Designing a minibinder against Streptomyces venezuelae dihydrofolate reductase

This site on Streptomyces venezuelae dihydrofolate reductase posed a problem of mixed chemistry. Aromatic and aliphatic side chains lay among charges of both signs, so a binder had to cover greasy surface without stranding polar groups. All structures and outcomes here were computed predictions, untested by experiment.

Target sequence: MTFTATVFIGTSLDGYIARPDDDIHWLTSRGEQAGDMGFFGFLESVDAVIMGRNTYEKVIGFGEENWHYGDRHVGVLSTTLPEGADPRITVYRDLDGLVADLDERGVKHVYPDGGRLIQSFIRAGRVDRFIISVAPVLIGAGHRLFGDLPHDIPLRLDSVSDAGGGFAQLRYTVERRQRA

The 63-residue starting binder, and first lead: MEEEIEKFASEFAGSDEEFKEKLKEILRRAIKANKAKSLSDLFDEDFNQSQLILIRFGFLKKR

Predicted complex (target, then binder):
């Protein structure tokens, strides 16, 4: 049995996650009215959080008191981060090794966090669901949530809801072709 | 830098002054630890708003 991977992230209406200079003020300034946009309910279902080295280093930079993953498995996908220095994480060198280990652990629901990691999961065909909170703003340029794809990825709409603060929350499931 | 941190923390924390001051401390620490040149440098495309939501939740739970 393999796991389900879900993307949970905010974008501008025109599909960006940050400005070209990495500013996210347009998103974070709207967060008070939107609250958590259902993130804590979502996180309750998550068995493992996967991040890249860059995201991991930001998180540890916030301090030990700000490590809020609880009993969830935390994996860092990186070719460069040394193994063994942090007992709270498991370092994975590639997606195949990550998938094998998560299957062995009985992980059922995975949350890949961070824009570049998300794009890597999408390109590898490893994302099953998207929960996208769309901010009520056009920013015109920036880092897109979605990069180049070798082919279209069909989606099924599961729901649309008003997340507060002018955010529309879109839930999609990736459609997989049945074997012929 | 400090002006950027103040503006950001004020907007994210709203009227919660205690959380605002704690968030500023956390951001200063993270900037230093990551050798970031600015708050925007820290909040690159790999930074998700979920991390800020987690920080706020942990703070409010302790209170």
């Amino acid at each position: 049995m393999t796991f389900t991977a879900t993307v949970f992230i905010g974008t501008s209406l025109d599909g960006y996650i940050a400005r070209p200079d990495d500013d996210i003020h347009w998103l974070t300034s709207r967060g008070e009215q939107a609250g958590d946009m259902g993130f804590f309910g979502f996180l309750e279902s998550v068995d493992a959080v996967i991040m890249g080295r860059n995201t991991y280093e930001k998180v540890i930079g916030f301090g030990e008191e700000n490590w809020h993953y609880g009993d969830r498995h935390v994996g860092v996908l990186s070719t460069t981060l040394p193994e063994g220095a942090d007992p709270r994480i498991t370092v994975y060198r590639d997606l195949d090794g990550l998938v094998a280990d998560l299957d062995e652990r009985g992980v059922k629901h995975v949350y890949p966090d961070g824009g570049r990691l998300i794009q890597s999961f999408i390109r590898a065909g490893r994302v099953d669901r998207f929960i996208i909170s769309v901010a009520p703003v056009l920013i015109g340029a920036g880092h897109r949530l979605f990069g180049d794809l070798p082919h279209d990825i069909p989606l099924r709409l599961d729901s649309v809801s008003d997340a507060g603060g002018g955010f529309a929350q879109l839930r999609y499931t990736v459609e997989r072709r049945q074997r012929a | 830098m400090e002006e950027e941190i103040e503006k950001f923390a004020s907007e994210f924390a709203g009227s919660d002054e205690e959380f605002k001051e704690k968030l500023k401390e956390i951001l200063r620490r993270a900037i230093k630890a990551n050798k970031a040149k600015s708050l925007s440098d820290l909040f690159d495309e790999d930074f998700n708003q979920s991390q800020l939501i987690l920080i706020r939740f942990g703070f409010l739970k302790k209170r």

Step 1. Following the binder edits R29Q and L42K, predicted binding was greatly reduced. R29, in helix 2, had hydrogen-bonded to the backbone of target F62 and paired with E65, while loop residue L42 only grazed target K58. The variant had no reliable pose. Losing the salt bridge or setting lysine beside lysine could each have hurt.

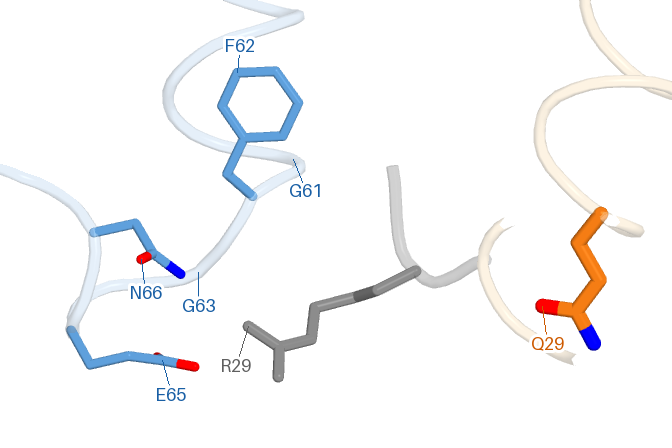
R29Q overlaid on the earlier pose near target F62 and E65, with the old side chain gray, the new orange and target residues blue. Here and below, any dashes link polar atoms that lie close in one sampled model; the text goes by what most predictions agree on, which may be fewer bonds.

Step 2. Given L42F alone, the model expected much diminished binding and could not place the binder convincingly. The leucine's marginal contact with target K58 offered little explanation.

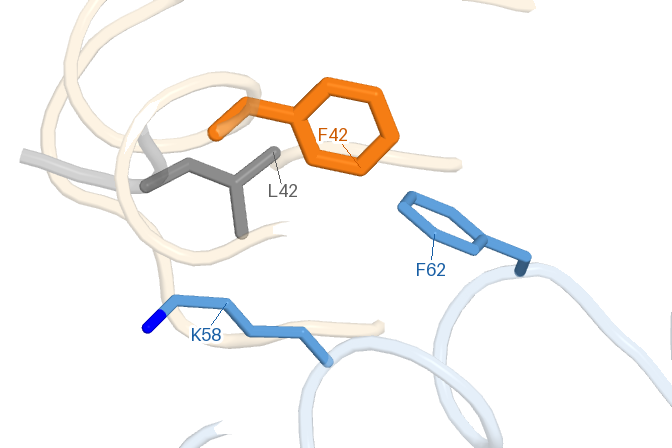
L42F overlaid on the earlier pose, beside target K58 and F62.

Step 3. Carrying N34L and S50F, the binder was predicted to be far weaker than the current lead. N34 had hydrogen-bonded to the backbone of target E57, and S50, in helix 3, to target Y111. Neither replacement side chain could make such bonds, a plausible reason why no dependable pose emerged.

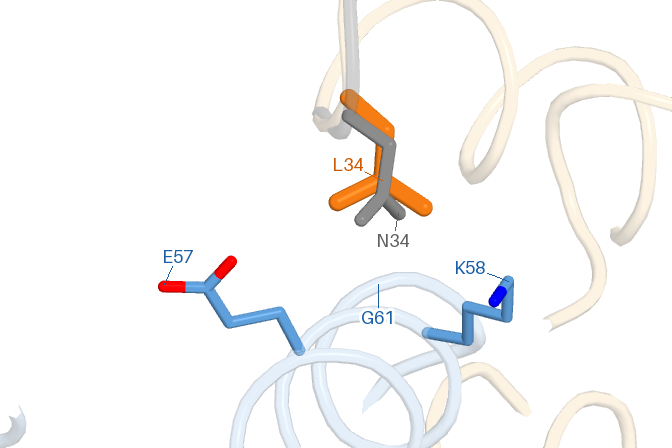
N34L overlaid on the earlier pose, near target E57, K58 and G61.

Step 4. Modelled binding dropped with E45K and D46E. In the loop before helix 3, position 45 lost its salt bridge to target R116 and hydrogen bonds to G115 and H143. E46 paired with R116 but gave up the aspartate's bonds to target N54, T55 and the R116 backbone. One new ion pair apparently could not replace that network.

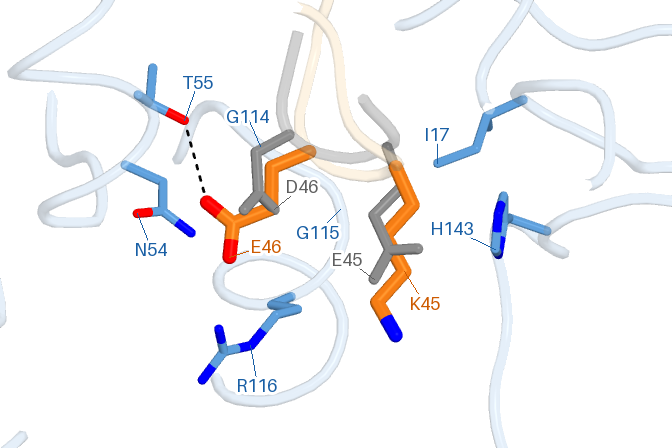
E45K and D46E among target N54, T55, R116 and H143.

Step 5. Relative to the current lead, I53W seemed in the model to favor complex formation, and it was kept. The isoleucine in helix 3 had rested on target D36 and F40, whereas the tryptophan reached target F8, I9, M37 and F39. Its broad ring probably filled hydrophobic space that isoleucine left open.

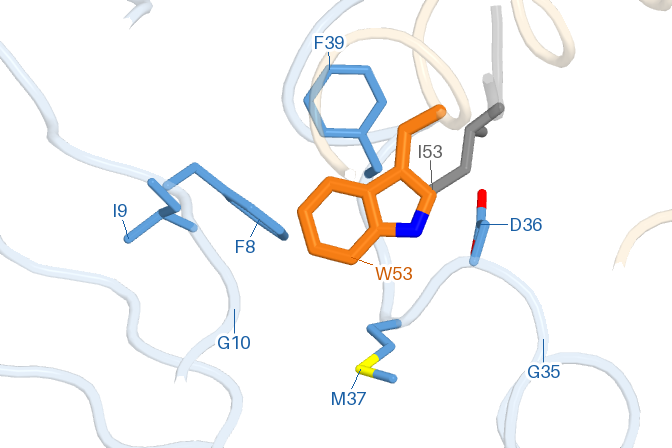
I53W with target F8, I9, M37 and F39.

Step 6. Following S15D and L54M, predicted binding was enhanced, and both edits joined the current lead. Position 15 only brushed target E32 before and after. In helix 3, methionine retained target F39 and Y69, traded L43 for F40 and H68, and hydrogen-bonded to H68 through its backbone. A flexible chain may have suited these rings, though neither edit was tried alone.

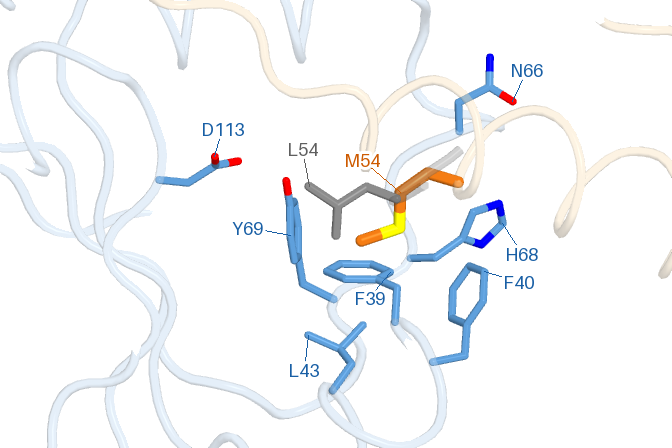
L54M among target F39, F40, H68 and Y69.

Step 7. Given D44E, the model expected severely diminished binding and found no trustworthy pose. D44 had formed a salt bridge with target K58. Since the charge was preserved, the loop probably depended on the shorter side chain's geometry.

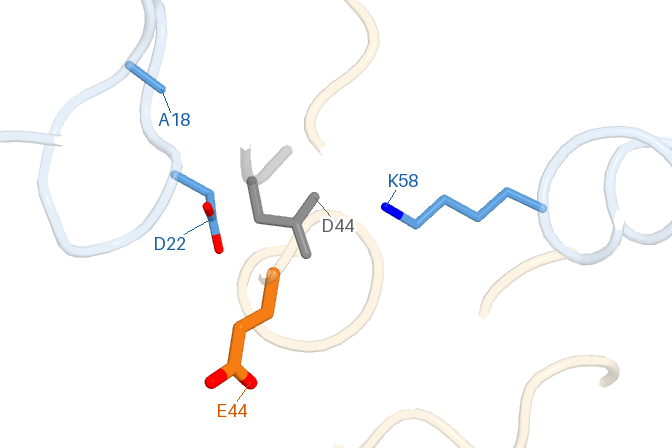
D44E near target A18, D22 and K58.

Step 8. Carrying L42F and E45R, the binder was predicted to be stronger and became the current lead. Arginine gave up the salt bridge to target R116 and sat near that like charge, but paired with D22, hydrogen-bonded to Q119 and H143, and lay along I17 and A18. F42 kept leucine's contacts and added packing on target K58. Given step 2, the phenylalanine's value probably depended on context, or the arginine outweighed its cost.

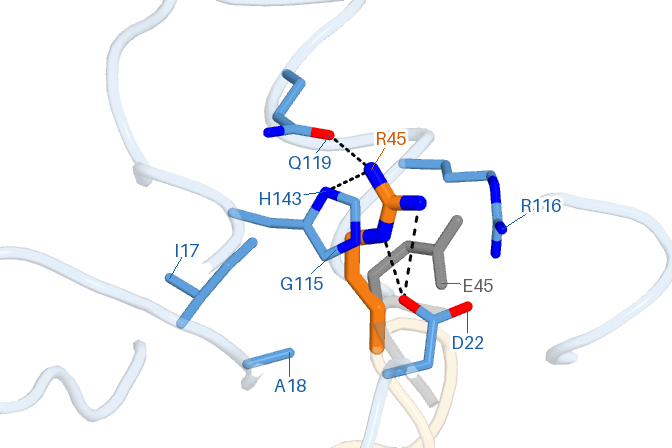
E45R among target I17, D22, R116, Q119 and H143.

Step 9. Computed binding fell steeply with F43L and F57E, leaving no credible pose. Loop residue F43 had covered target I24 and T28 and made a backbone hydrogen bond to I24, while F57, in helix 3, had leaned on target F40. Two rings went at once, so blame could not be assigned.

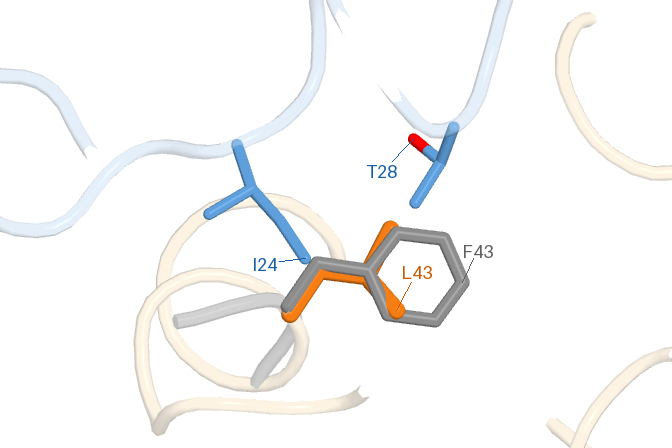
F43L overlaid on the earlier pose, beside target I24 and T28.

Step 10. Relative to the current lead, K37E and L60K seemed in the model to disfavor complex formation strongly. Neither position touched the target consistently, before or after. Binder F43 and R45 lost backbone bonds to target I24 and D22, suggesting an indirect effect that the contacts left unexplained.

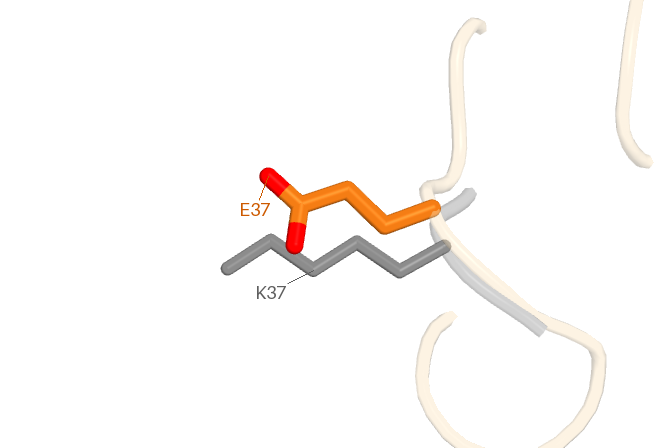
K37E, with no target residue close enough to be drawn.

Step 11. Following K35G and F43L, predicted binding was reduced. Position 35 had no lasting target contact either way. L43 still touched target I24 but lost T28 and the backbone bond, and binder R45 let go of target Q119. The smaller side chain may have supported the loop less well.

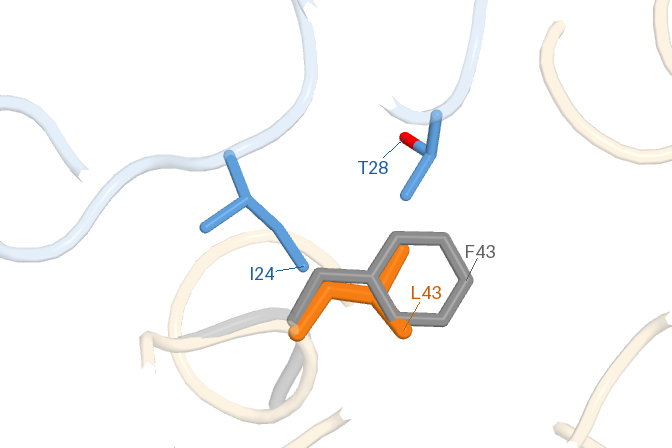
F43L beside target I24 and T28.

Step 12. Given E11D and N48Q, the model expected greatly diminished binding. In helix 1, D11 gained a hydrogen bond to target H25. Q48, however, merely packed on target D113 and G114, losing the asparagine's bonds to Y111, D113 and the backbone of target F8. The longer amide probably fitted this polar niche poorly, although its effect was not isolated.

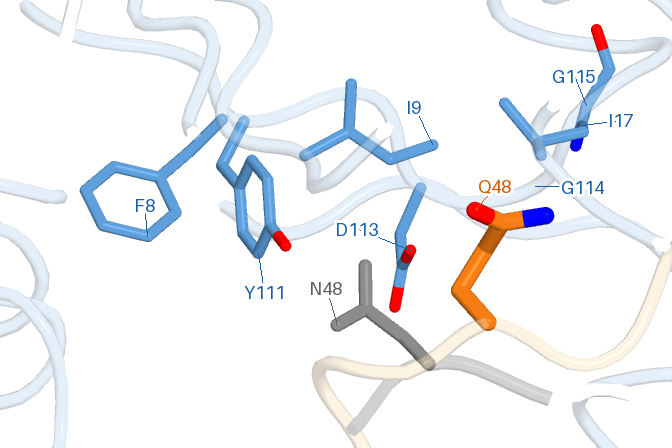
N48Q among target F8, Y111, D113 and G114.

Step 13. Carrying F43L alone, the binder was predicted to be far weaker than the current lead. Leucine left target I24 and T28 for D22 and K58, and binder R45 lost its salt bridge to D22. The ring thus appeared to hold the loop in register. Why the loss was milder in step 11 was unclear.

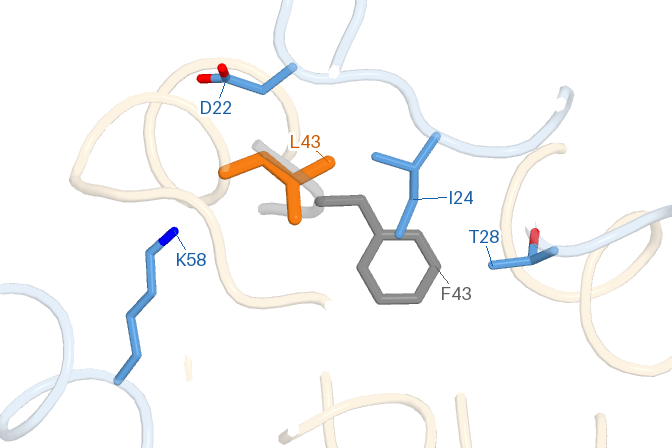
F43L with target D22, I24, T28 and K58.

Step 14. Modelled binding dropped sharply with F8Y and M54V, and no pose was well defined. Binder F8, in helix 1, had rested on target T28, and M54 on target F39, F40 and Y69. Valine, short and ill-suited to helices, may have missed those rings, but the new hydroxyl could also have interfered.

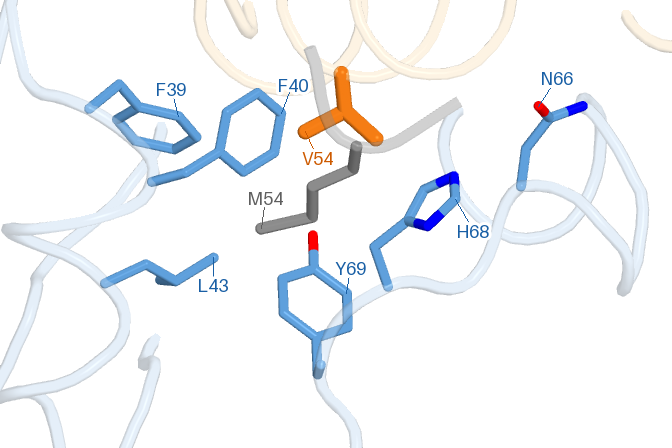
M54V overlaid on the earlier pose, near target F39, F40 and Y69.

Step 15. Relative to the current lead, the reversions R45E and W53I seemed in the model to disfavor complex formation heavily. E45 recovered the salt bridge to target R116 but lost D22, Q119 and H143. I53 kept only target F40, surrendering the tryptophan's wider packing and its hydrogen bond to the backbone of G35. Either loss could have mattered.

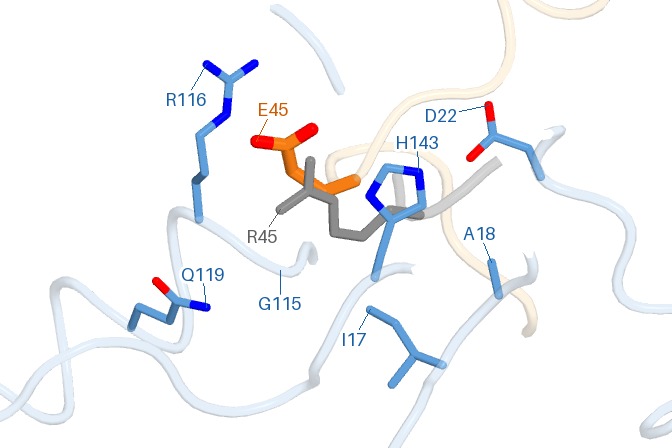
R45E among target D22, R116, Q119 and H143.

Step 16. Following F8Y and W53K, predicted binding was much reduced. Binder Y8 lost steady contact with target T28, and K53 scarcely reached target M37 and F40. A slender, charged chain was probably a poor filling for the hydrophobic pocket, though tyrosine may have shared the blame.

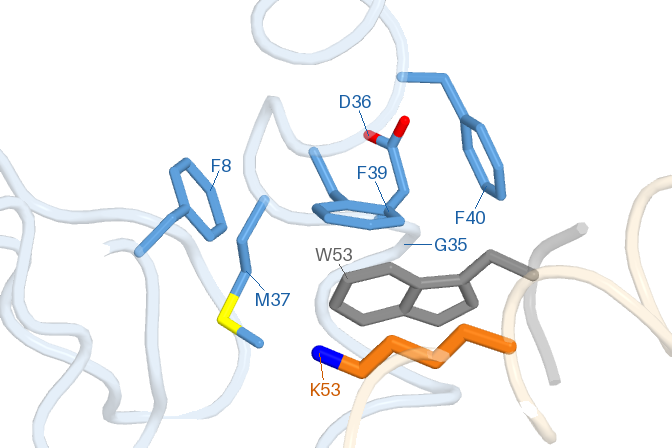
W53K near target F8, M37, F39 and F40.

Step 17. Given Q51H and F57E, the model expected improved binding, and both edits were kept. In helix 3, histidine retained packing on target F62 and a hydrogen bond to D113 but lost V59 and Y69. Binder E57 still lay against target F40, so that ring seemed dispensable, pointing to F43L in step 9. The contacts did not clearly explain the gain.

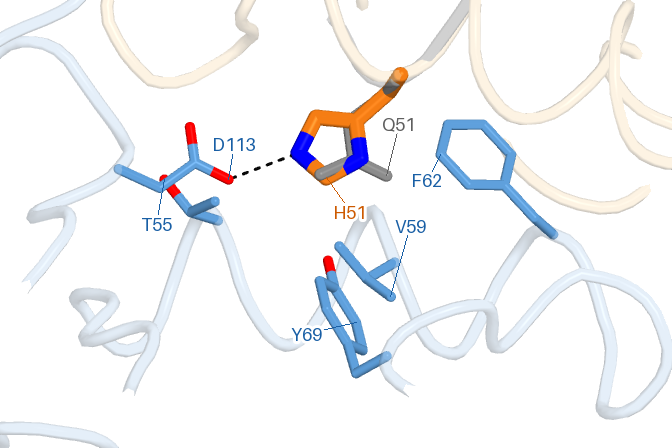
Q51H among target V59, F62, Y69 and D113.

This last variant was the best overall, combining S15D, L42F, E45R, Q51H, I53W, L54M and F57E. Its interface was modelled with confidence, and it was predicted to bind far better than the starting design.

Final sequence: MEEEIEKFASEFAGDDEEFKEKLKEILRRAIKANKAKSLSDFFDRDFNQSHLWMIREGFLKKR

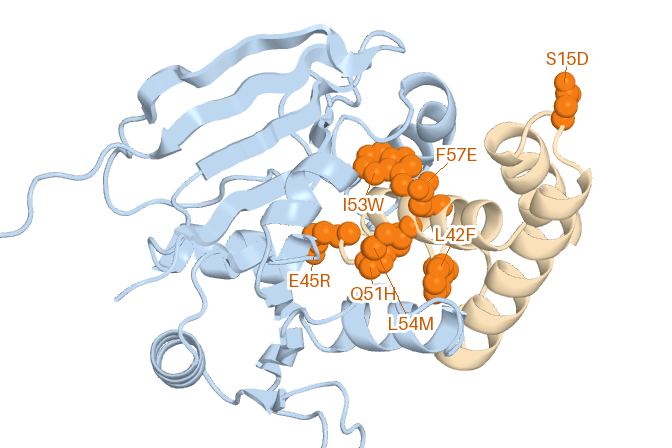
The final complex, with the target pale blue, the binder pale orange and side chains differing from the start as orange spheres.

The predictions favored a closely fitted loop followed by a well-packed helix 3. The clearest preferences, from single edits, were tryptophan at binder position 53 in the pocket around target M37 and F39, phenylalanine at 43 over target I24 and T28, and aspartate at 44 facing target K58.

Paired edits gave more tentative support to arginine at 45 reaching target D22 and Q119, methionine at 54 among the target's rings, and histidine at 51 bonding to target D113. Compact polar side chains at 46, 48 and 50 supplied hydrogen bonds to target N54 and Y111, while binder R29 and N34 held helix 2 against the target backbone.

The predictions argued against lengthening D44, D46 or N48, shrinking F43, W53 or M54, and putting charge into the tryptophan's pocket. Even edits away from the interface could carry a large predicted cost.